# Shaping a minibinder against the ribonuclease VapC

VapC is a bacterial ribonuclease, best known as the toxin of VapBC toxin-antitoxin systems. The site considered here is mostly helical, with hydrophobic side chains set among polar and positively charged ones.

Target sequence: MKYMLDTNICVYLIKKKPENVLINLHSNMGDSVAISAITLAELIHGVEASAYPQKNALALNQFLSIVDILPFDDEAAAEYGKICATLRRRGTPIGAMDMLIAAHAKAKGLIIVTNNVREFERIEGLGLENWVSA

Starting minibinder, 63 residues long: DKRKRAVRALLRVAGLDPSDEKEIEELMDNYIKTDKHIRKVLILVGRTFGKEEELKELIEEFR

Backbone model:
Amino acid sequence: MKYMLDTNICVYLIKKKPENVLINLHSNMGDSVAISAITLAELIHGVEASAYPQKNALALNQFLSIVDILPFDDEAAAEYGKICATLRRRGTPIGAMDMLIAAHAKAKGLIIVTNNVREFERIEGLGLENWVSA
Amino acid sequence: DKRKRAVRALLRVAGLDPSDEKEIEELMDNYIKTDKHIRKVLILVGRTFGKEEELKELIEEFR
Repeated sequence: MKYMLDTNICVYLIKKKPENVLINLHSNMGDSVAISAITLAELIHGVEASAYPQKNALALNQFLSIVDILPFDDEAAAEYGKICATLRRRGTPIGAMDMLIAAHAKAKGLIIVTNNVREFERIEGLGLENWVSA
Repeated sequence: DKRKRAVRALLRVAGLDPSDEKEIEELMDNYIKTDKHIRKVLILVGRTFGKEEELKELIEEFR
């Protein structure tokens, strides 16, 4: 396990289906890529709120077949408390869901994959990659 | 073949038209093509729509 995808990257992969990224995920990285249960909750909400929830549920479940889903546990919660307190003291808050996902990745020693590097780079000791712009 | 039967079953349990050839081809062109991944999709979709028993025999074809 090496990577945790943020929610926005997951939405991009599901909707745009970028061939090069999906081939690499399917063939070479399928056992090394995860999402947080926090991301799963956001994706399911998006499906349920969508114009075509049945069709979008099919697309989501196809995507879920190539990633691992990690439960948000007490170790992730401990990292969240530290990160949240540090960012608030600095006056540089980030979105609550992004903070939970970042804490989860940090607790598991995973690299966050995101196209919103500016938000996550505020968190010390967190590896970041952008698979969209790279 | 069994991939196409799986795609039709996915459409049916999701409440979509299992004879919609455009949707069938769209699902067949997706990045999920190995028996391992098709099996996972059948399990996940069956759970999502509460149709696990309906898909049980088909799931066993994808080992």

Most starting contacts fall along the target helix running from Gln54 to Ile66, with Gln62 near its middle. The binder meets it with three helices and their connecting loops.

All statements about binding come from a computed assessment of a predicted structure, and nothing is measured. Each variant adds mutations to the parent, the best binder so far, and replaces it only if the prediction improves.

## Helix 3 and the loop leading into it

Q: The binder's Thr48, in helix 3, forms a hydrogen bond with the target's Asn61. What does Thr48Ile do?

A: Predicted affinity falls sharply, and the variant cannot be placed reliably on the target. Isoleucine keeps threonine's branched shape but lacks its hydroxyl, so a lost hydrogen bond or added bulk may be responsible.

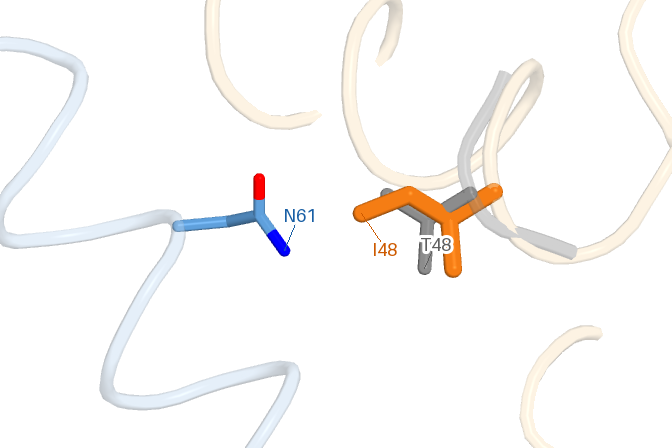
Thr48Ile beside target Asn61, with the old side chain in gray, the new one in orange and the target in blue. Dashes in these pictures mark polar contacts in a single prediction; some don't hold up in repeat predictions, and the text doesn't count them.

Q: Also in helix 3, Lys36 grazes the target's Asp31, while Val45 rests against its Leu58 and Asn61. What happens with Lys36His and Val45Leu together?

A: The modelled interaction gets much weaker, with no dependable binding arrangement. Leucine may be too long for the space valine fills, although the histidine could also contribute.

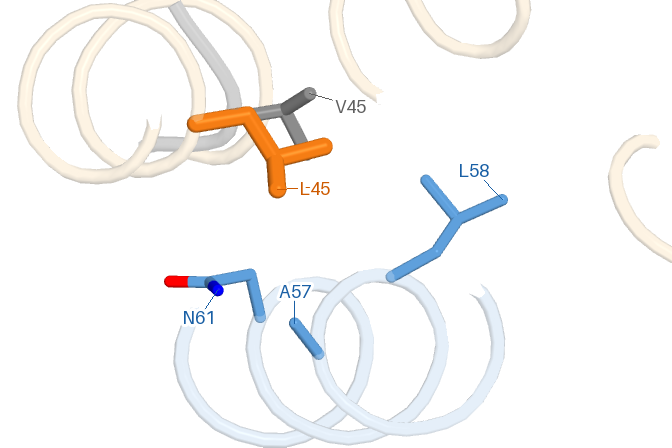
Val45Leu with target Ala57, Leu58 and Asn61.

Q: In the loop before helix 3, Asn30 and Ile32 both lie against the target's Gln62, and Asn30 hydrogen-bonds to it. How do Asn30Asp and Ile32Ala fare?

A: This variant is predicted to bind more weakly. Asp30 only brushes Gln62, Ala32 has no lasting target contact, and the binder's Tyr31 loses touch with the target's Phe63. The loop seems to give up contacts without finding replacements.

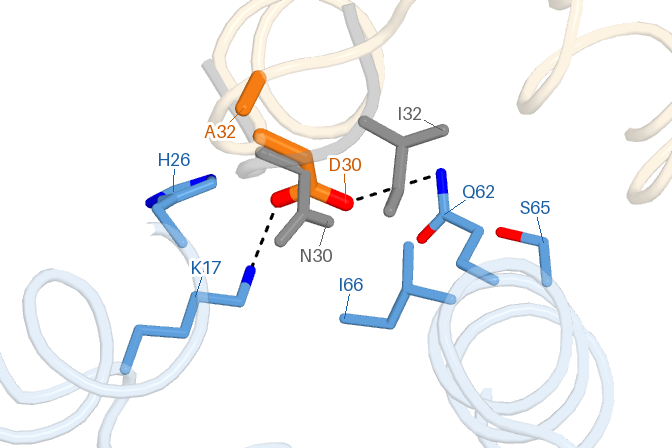
Asn30Asp and Ile32Ala with target residues including Lys17, Gln62 and Ile66.

Q: In helix 3, His37 touches the target's His26 and Ile66, and Lys40 lies against its Ser65, hydrogen-bonding to that residue's backbone. What comes of His37Glu with Lys40Arg?

A: Predicted affinity falls. Glu37 hydrogen-bonds to the target's His26 and touches its Met29 and Ile66. Arg40 bonds to the target backbone at Leu64 and Val67 and forms a salt bridge with its Asp68. These plausible contacts do not explain the decline.

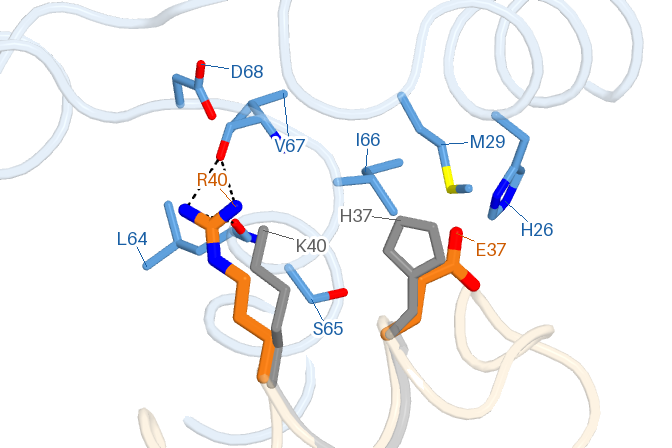
His37Glu and Lys40Arg with target His26, Met29 and Leu64 through Asp68.

Q: The binder's Tyr31 reaches from the loop to the target's Leu22, Gln62, Phe63 and Ile66. What if Tyr31Phe removes its hydroxyl?

A: The modelled interaction gets stronger, and this variant becomes the parent. Phe31 retains clear contact only with Gln62, so extra packing does not account for the gain. A less polar ring may be easier to accommodate in this version of the loop.

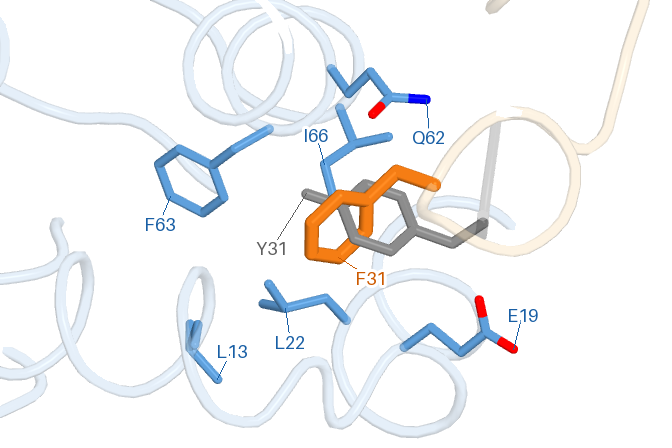
Tyr31Phe with target residues including Leu22, Gln62, Phe63 and Ile66.

Q: With Phe31 in place, the binder's Asn30 touches the target's Lys17, and Ile32 only skims its Gln62. What do Asn30Asp and Ile32Ala do here?

A: Predicted affinity rises substantially, and both mutations are carried forward. Asp30 touches Lys17 and Gln62, and the backbone of Ala32 hydrogen-bonds to Gln62. The binder's Phe31 now reaches target Leu13, His37 meets target Ser65, and Lys40 bonds to the backbone of target Leu64.

The same pair is computed to be unfavorable beside Tyr31, so its effect depends on the residue between them. The loop probably settles as a unit.

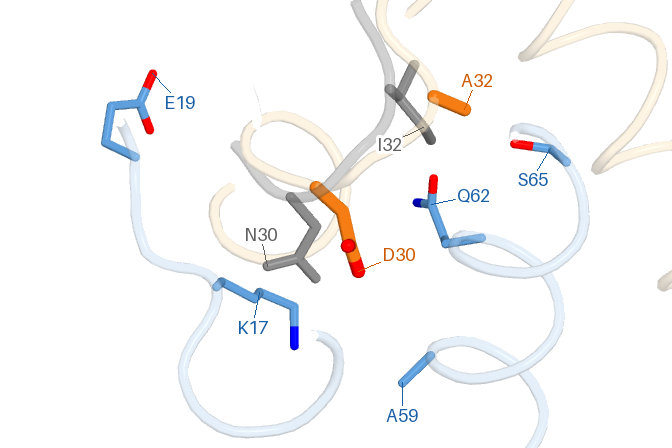
Asn30Asp and Ile32Ala with target residues including Lys17, Ala59 and Gln62.

## Helix 1, the aromatic patch and the face of helix 3

Q: Leu11, in helix 1, grazes the target's Leu58. The binder's Phe31 now nestles among target Leu13, Ile14, Leu22, Gln62, Phe63 and Ile66. What follows from Leu11Lys with Phe31Trp?

A: The pair is computed to be strongly unfavorable. Lys11 makes no stable target contact, and Trp31 keeps the ring's partners except Ile14. The binder also loses Ala14's backbone hydrogen bond to target Gln54 and Glu26's salt bridge to target Lys55, which gains binder Asp20 as a partner. The new charge or the larger ring may shift the helices.

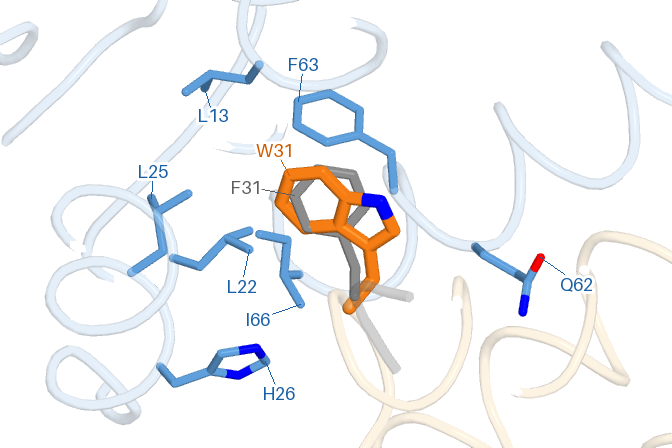
Phe31Trp with target residues including Leu13, Leu22, Phe63 and Ile66.

Q: Gly15, just after helix 1, lightly touches the target's Gln54, while Val41 in helix 3 skims its Asn61, Gln62 and Ser65. How about Gly15Ser with Val41Lys?

A: Predicted affinity falls steeply, and no trustworthy complex emerges. Lysine may crowd the facing helix, or the loop may need glycine's backbone freedom. This variant cannot separate the two.

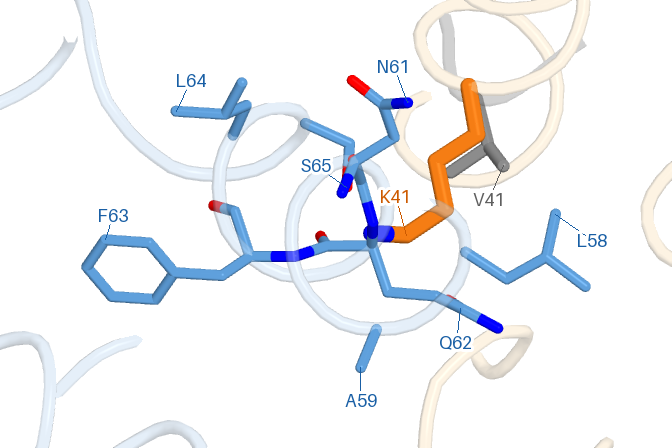
Val41Lys laid onto the parent's pose, with target residues including Asn61, Gln62 and Ser65.

Q: The binder's His37 now rests on the target's Ser65 and Ile66. What does His37Asn do alone?

A: The variant is predicted to bind far more weakly. Asn37 hardly reaches either residue. The binder also loses Ala32's hydrogen bond to target Gln62 and Lys40's bonds to the target backbone at Leu64 and Val67. Asparagine may be too short to keep this region seated.

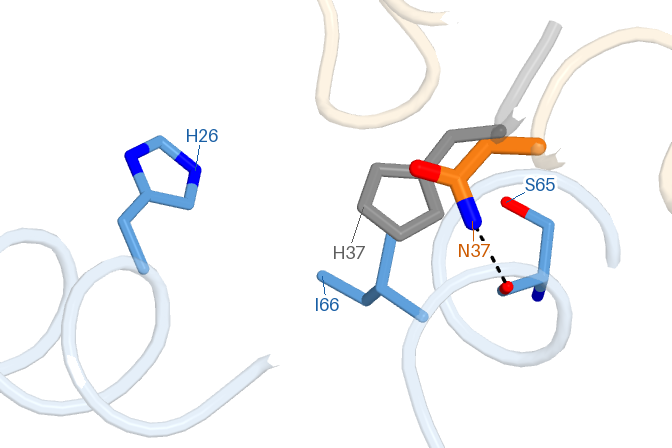
His37Asn with target His26, Ser65 and Ile66.

Q: The parent's Phe31 occupies the patch around target Leu13 and Phe63, and its His37 lies on target Ser65 and Ile66. What is the effect of Phe31Tyr with His37Glu?

A: Predicted affinity is essentially unchanged, so the parent stays. Tyr31 hydrogen-bonds to the backbone of target Leu13 but leaves target Gln62. Both Glu37 and the backbone of Tyr31 bond to target His26, while Glu37 keeps Ile66 and loses Ser65. The gains and losses may cancel.

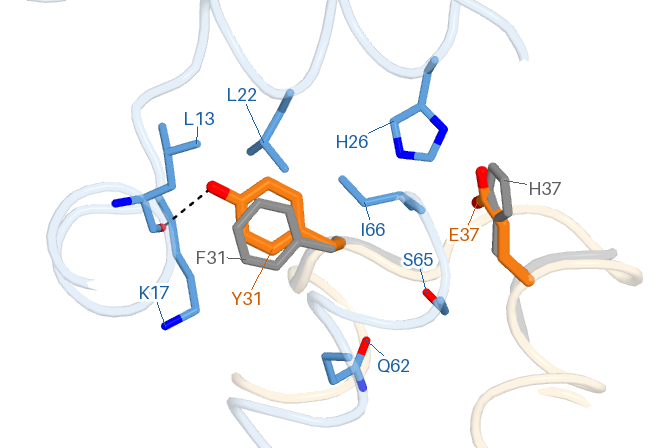
Phe31Tyr and His37Glu with target residues including Leu13, His26, Gln62 and Ile66.

Q: Starting again with Phe31 in that patch and His37 on target Ser65 and Ile66, what is the effect of Phe31Tyr with His37Gln?

A: This variant is predicted to bind more tightly and becomes the parent. Tyr31 hydrogen-bonds to the backbone of target Leu13, uses its own backbone to bond to target Gln62, and packs among these and the target's Lys16, Leu25, Phe63 and Ile66. Gln37 holds both Ser65 and Ile66. The binder's Asp30 gains a salt bridge to Lys16, though its Ala14 loses the bond to target Gln54.

Only position 37 differs from the previous variant, suggesting that a neutral amide suits this spot better than a similarly sized acid. Tyrosine's own contribution is not isolated.

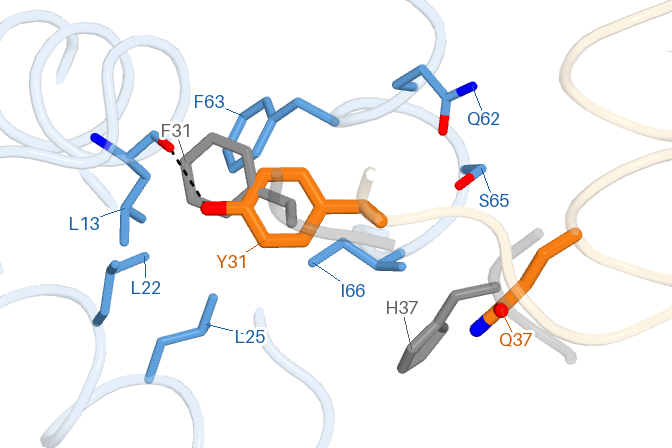
Phe31Tyr and His37Gln with target residues including Leu13, Leu25, Gln62 and Ser65.

## Along the target helix from Gln54 to Gln62

Q: Phe49, in helix 3, lies against the target's Gln54 and Ala57. What happens with Phe49Asp?

A: The modelled interaction gets far weaker, and the binder's placement becomes uncertain. A short, charged aspartate probably cannot cover the methyl group of Ala57 and the carbon chain of Gln54 as the ring does.

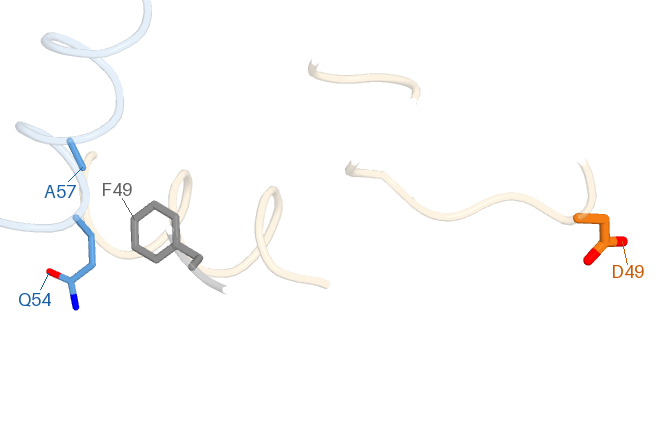
Phe49Asp laid onto the parent's pose, with target Gln54 and Ala57.

Q: The binder's Ala32 hydrogen-bonds to the target's Gln62 through its backbone. How does Ala32Met fare?

A: Predicted affinity falls a long way. Met32 lies against Gln62, but the backbone bond disappears. The binder's Leu27 and Asp30 also stop packing there, although its Val41 starts, and Tyr31 loses its packing with target Leu13. A small side chain seems to let this version of the loop approach closely.

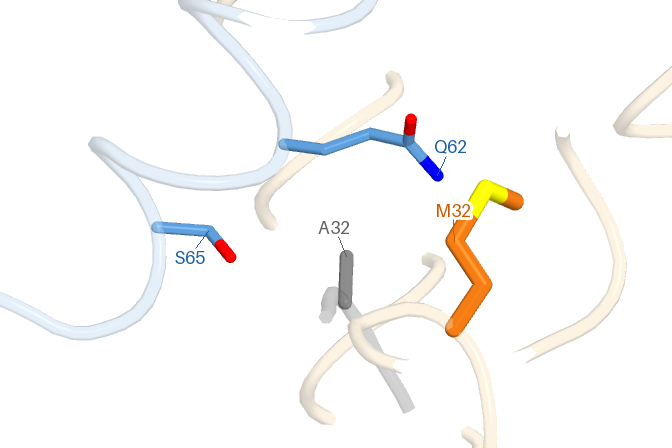
Ala32Met with target Gln62 and Ser65.

Q: Leu16, in the loop after helix 1, leans on the target's Gln54 and Lys55. What does Leu16Arg do?

A: The mutation is computed to be highly unfavorable, leaving no reliable bound structure. Leucine can cover the carbon portions of these polar side chains, whereas arginine likely brings a repelling positive charge near Lys55.

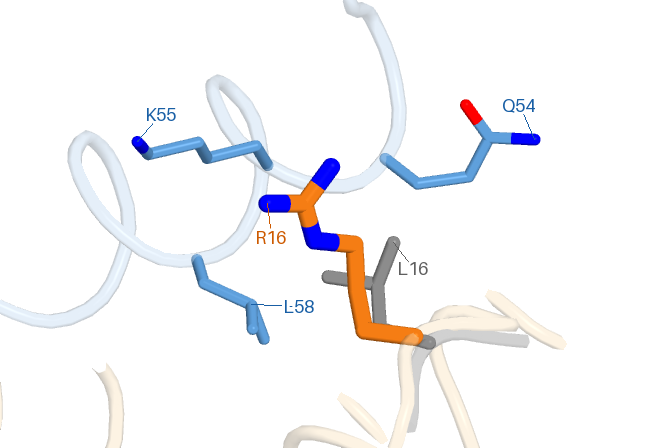
Leu16Arg laid onto the parent's pose, with target Gln54, Lys55 and Leu58.

Q: Leu27, in helix 2, contacts the target's Leu58 and Gln62, with a backbone hydrogen bond to the latter. The binder's Val41 still skims target Asn61, Gln62 and Ser65. What comes of Leu27Lys with Val41Ala?

A: The variant is predicted to bind much more weakly. Lys27 bonds to the backbone of target Ile14 and touches target Ala59 and Gln62, giving up Leu58 and the bond to Gln62. Ala41 makes only faint contact, and the binder's Glu26 loses its salt bridge to target Lys55. Losing leucine's hydrophobic packing is a plausible cause, but alanine may also leave a gap.

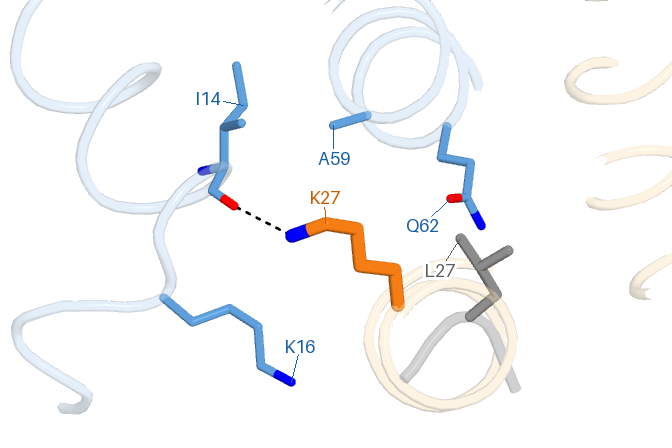
Leu27Lys with target Ile14, Lys16, Ala59 and Gln62, the parent laid onto the variant's pose.

## Position 31 and the flanking helices

Q: The binder's Tyr31 fills its patch and hydrogen-bonds to target Leu13 and Gln62, while Gln37 rests on target Ser65 and Ile66. What do Tyr31Phe and Gln37Phe do together?

A: Predicted affinity falls sharply, and no convincing complex forms in the model. Earlier parents accommodate Phe31, so suspicion falls on the bulky ring at 37, though removing the hydroxyl may matter here too.

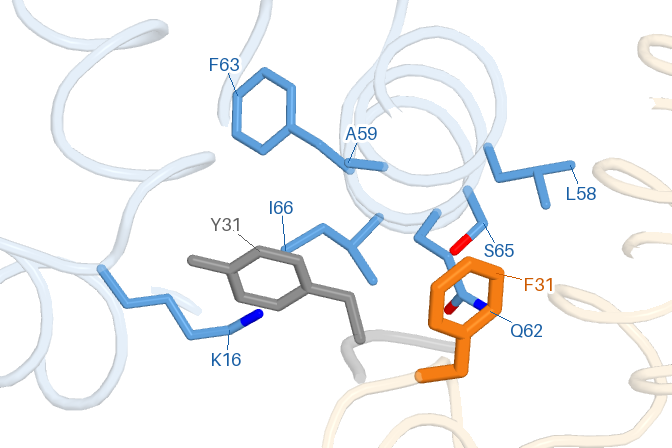
Tyr31Phe laid onto the parent's pose, with target residues including Lys16, Gln62 and Phe63.

Q: Glu23, in helix 2, lies against the target's Lys55 and forms a salt bridge with it. The binder's Tyr31 touches target Lys16 as well as the hydrophobic patch. What about Glu23Gln with Tyr31Arg?

A: The modelled interaction gets much weaker, with no well-defined position for the binder. Glutamine cannot form the salt bridge, and arginine would put a positive charge among hydrophobic residues near Lys16. Either could explain the loss.

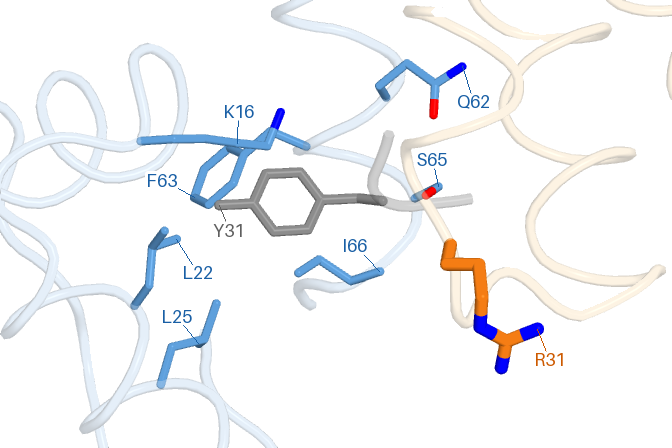
Tyr31Arg laid onto the parent's pose, with target residues including Lys16, Leu25, Phe63 and Ile66.

## The whole interface

The best design is the parent produced by Phe31Tyr with His37Gln. It differs from the start by Asn30Asp, Ile32Ala and His37Gln, since position 31 returns to tyrosine. It is predicted to bind far more tightly than the starting design, and its interface is modelled with confidence.

Final sequence: DKRKRAVRALLRVAGLDPSDEKEIEELMDDYAKTDKQIRKVLILVGRTFGKEEELKELIEEFR

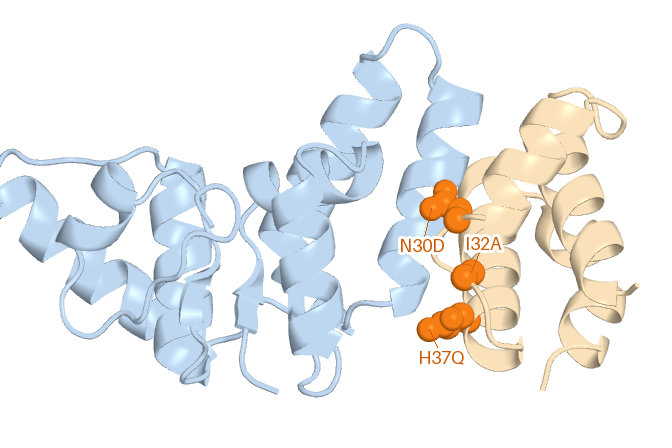
The final complex, with the target in pale blue, the binder in pale orange and the side chains changed by Asn30Asp, Ile32Ala and His37Gln as orange spheres.

The predictions favor a binder loop that fits closely around the target's Gln62. That means tyrosine or phenylalanine at 31 for the hydrophobic patch, a small alanine at 32, and aspartate at 30 within reach of target Lys16. These positions are best judged together, because the same mutations can have opposite effects beside different neighbors.

In helix 3, the favored design has glutamine at 37 against target Ser65 and Ile66, and Lys40 bonding to the target backbone. The binder's hydrophobic Leu16, Leu27, Leu44, Val45 and Phe49 cover the target helix, while its acidic Glu23 and Glu26 pair with target Lys55.

The predictions disfavor arginine at 16, aspartate at 49, methionine at 32, asparagine at 37 and isoleucine at 48. Paired mutations also cast doubt on positive charge at 11, 27, 31 and 41, and on larger side chains at 31, 37 and 45. Overall, they favor snug packing and backbone hydrogen bonds, with acidic side chains placed where the target offers a lysine.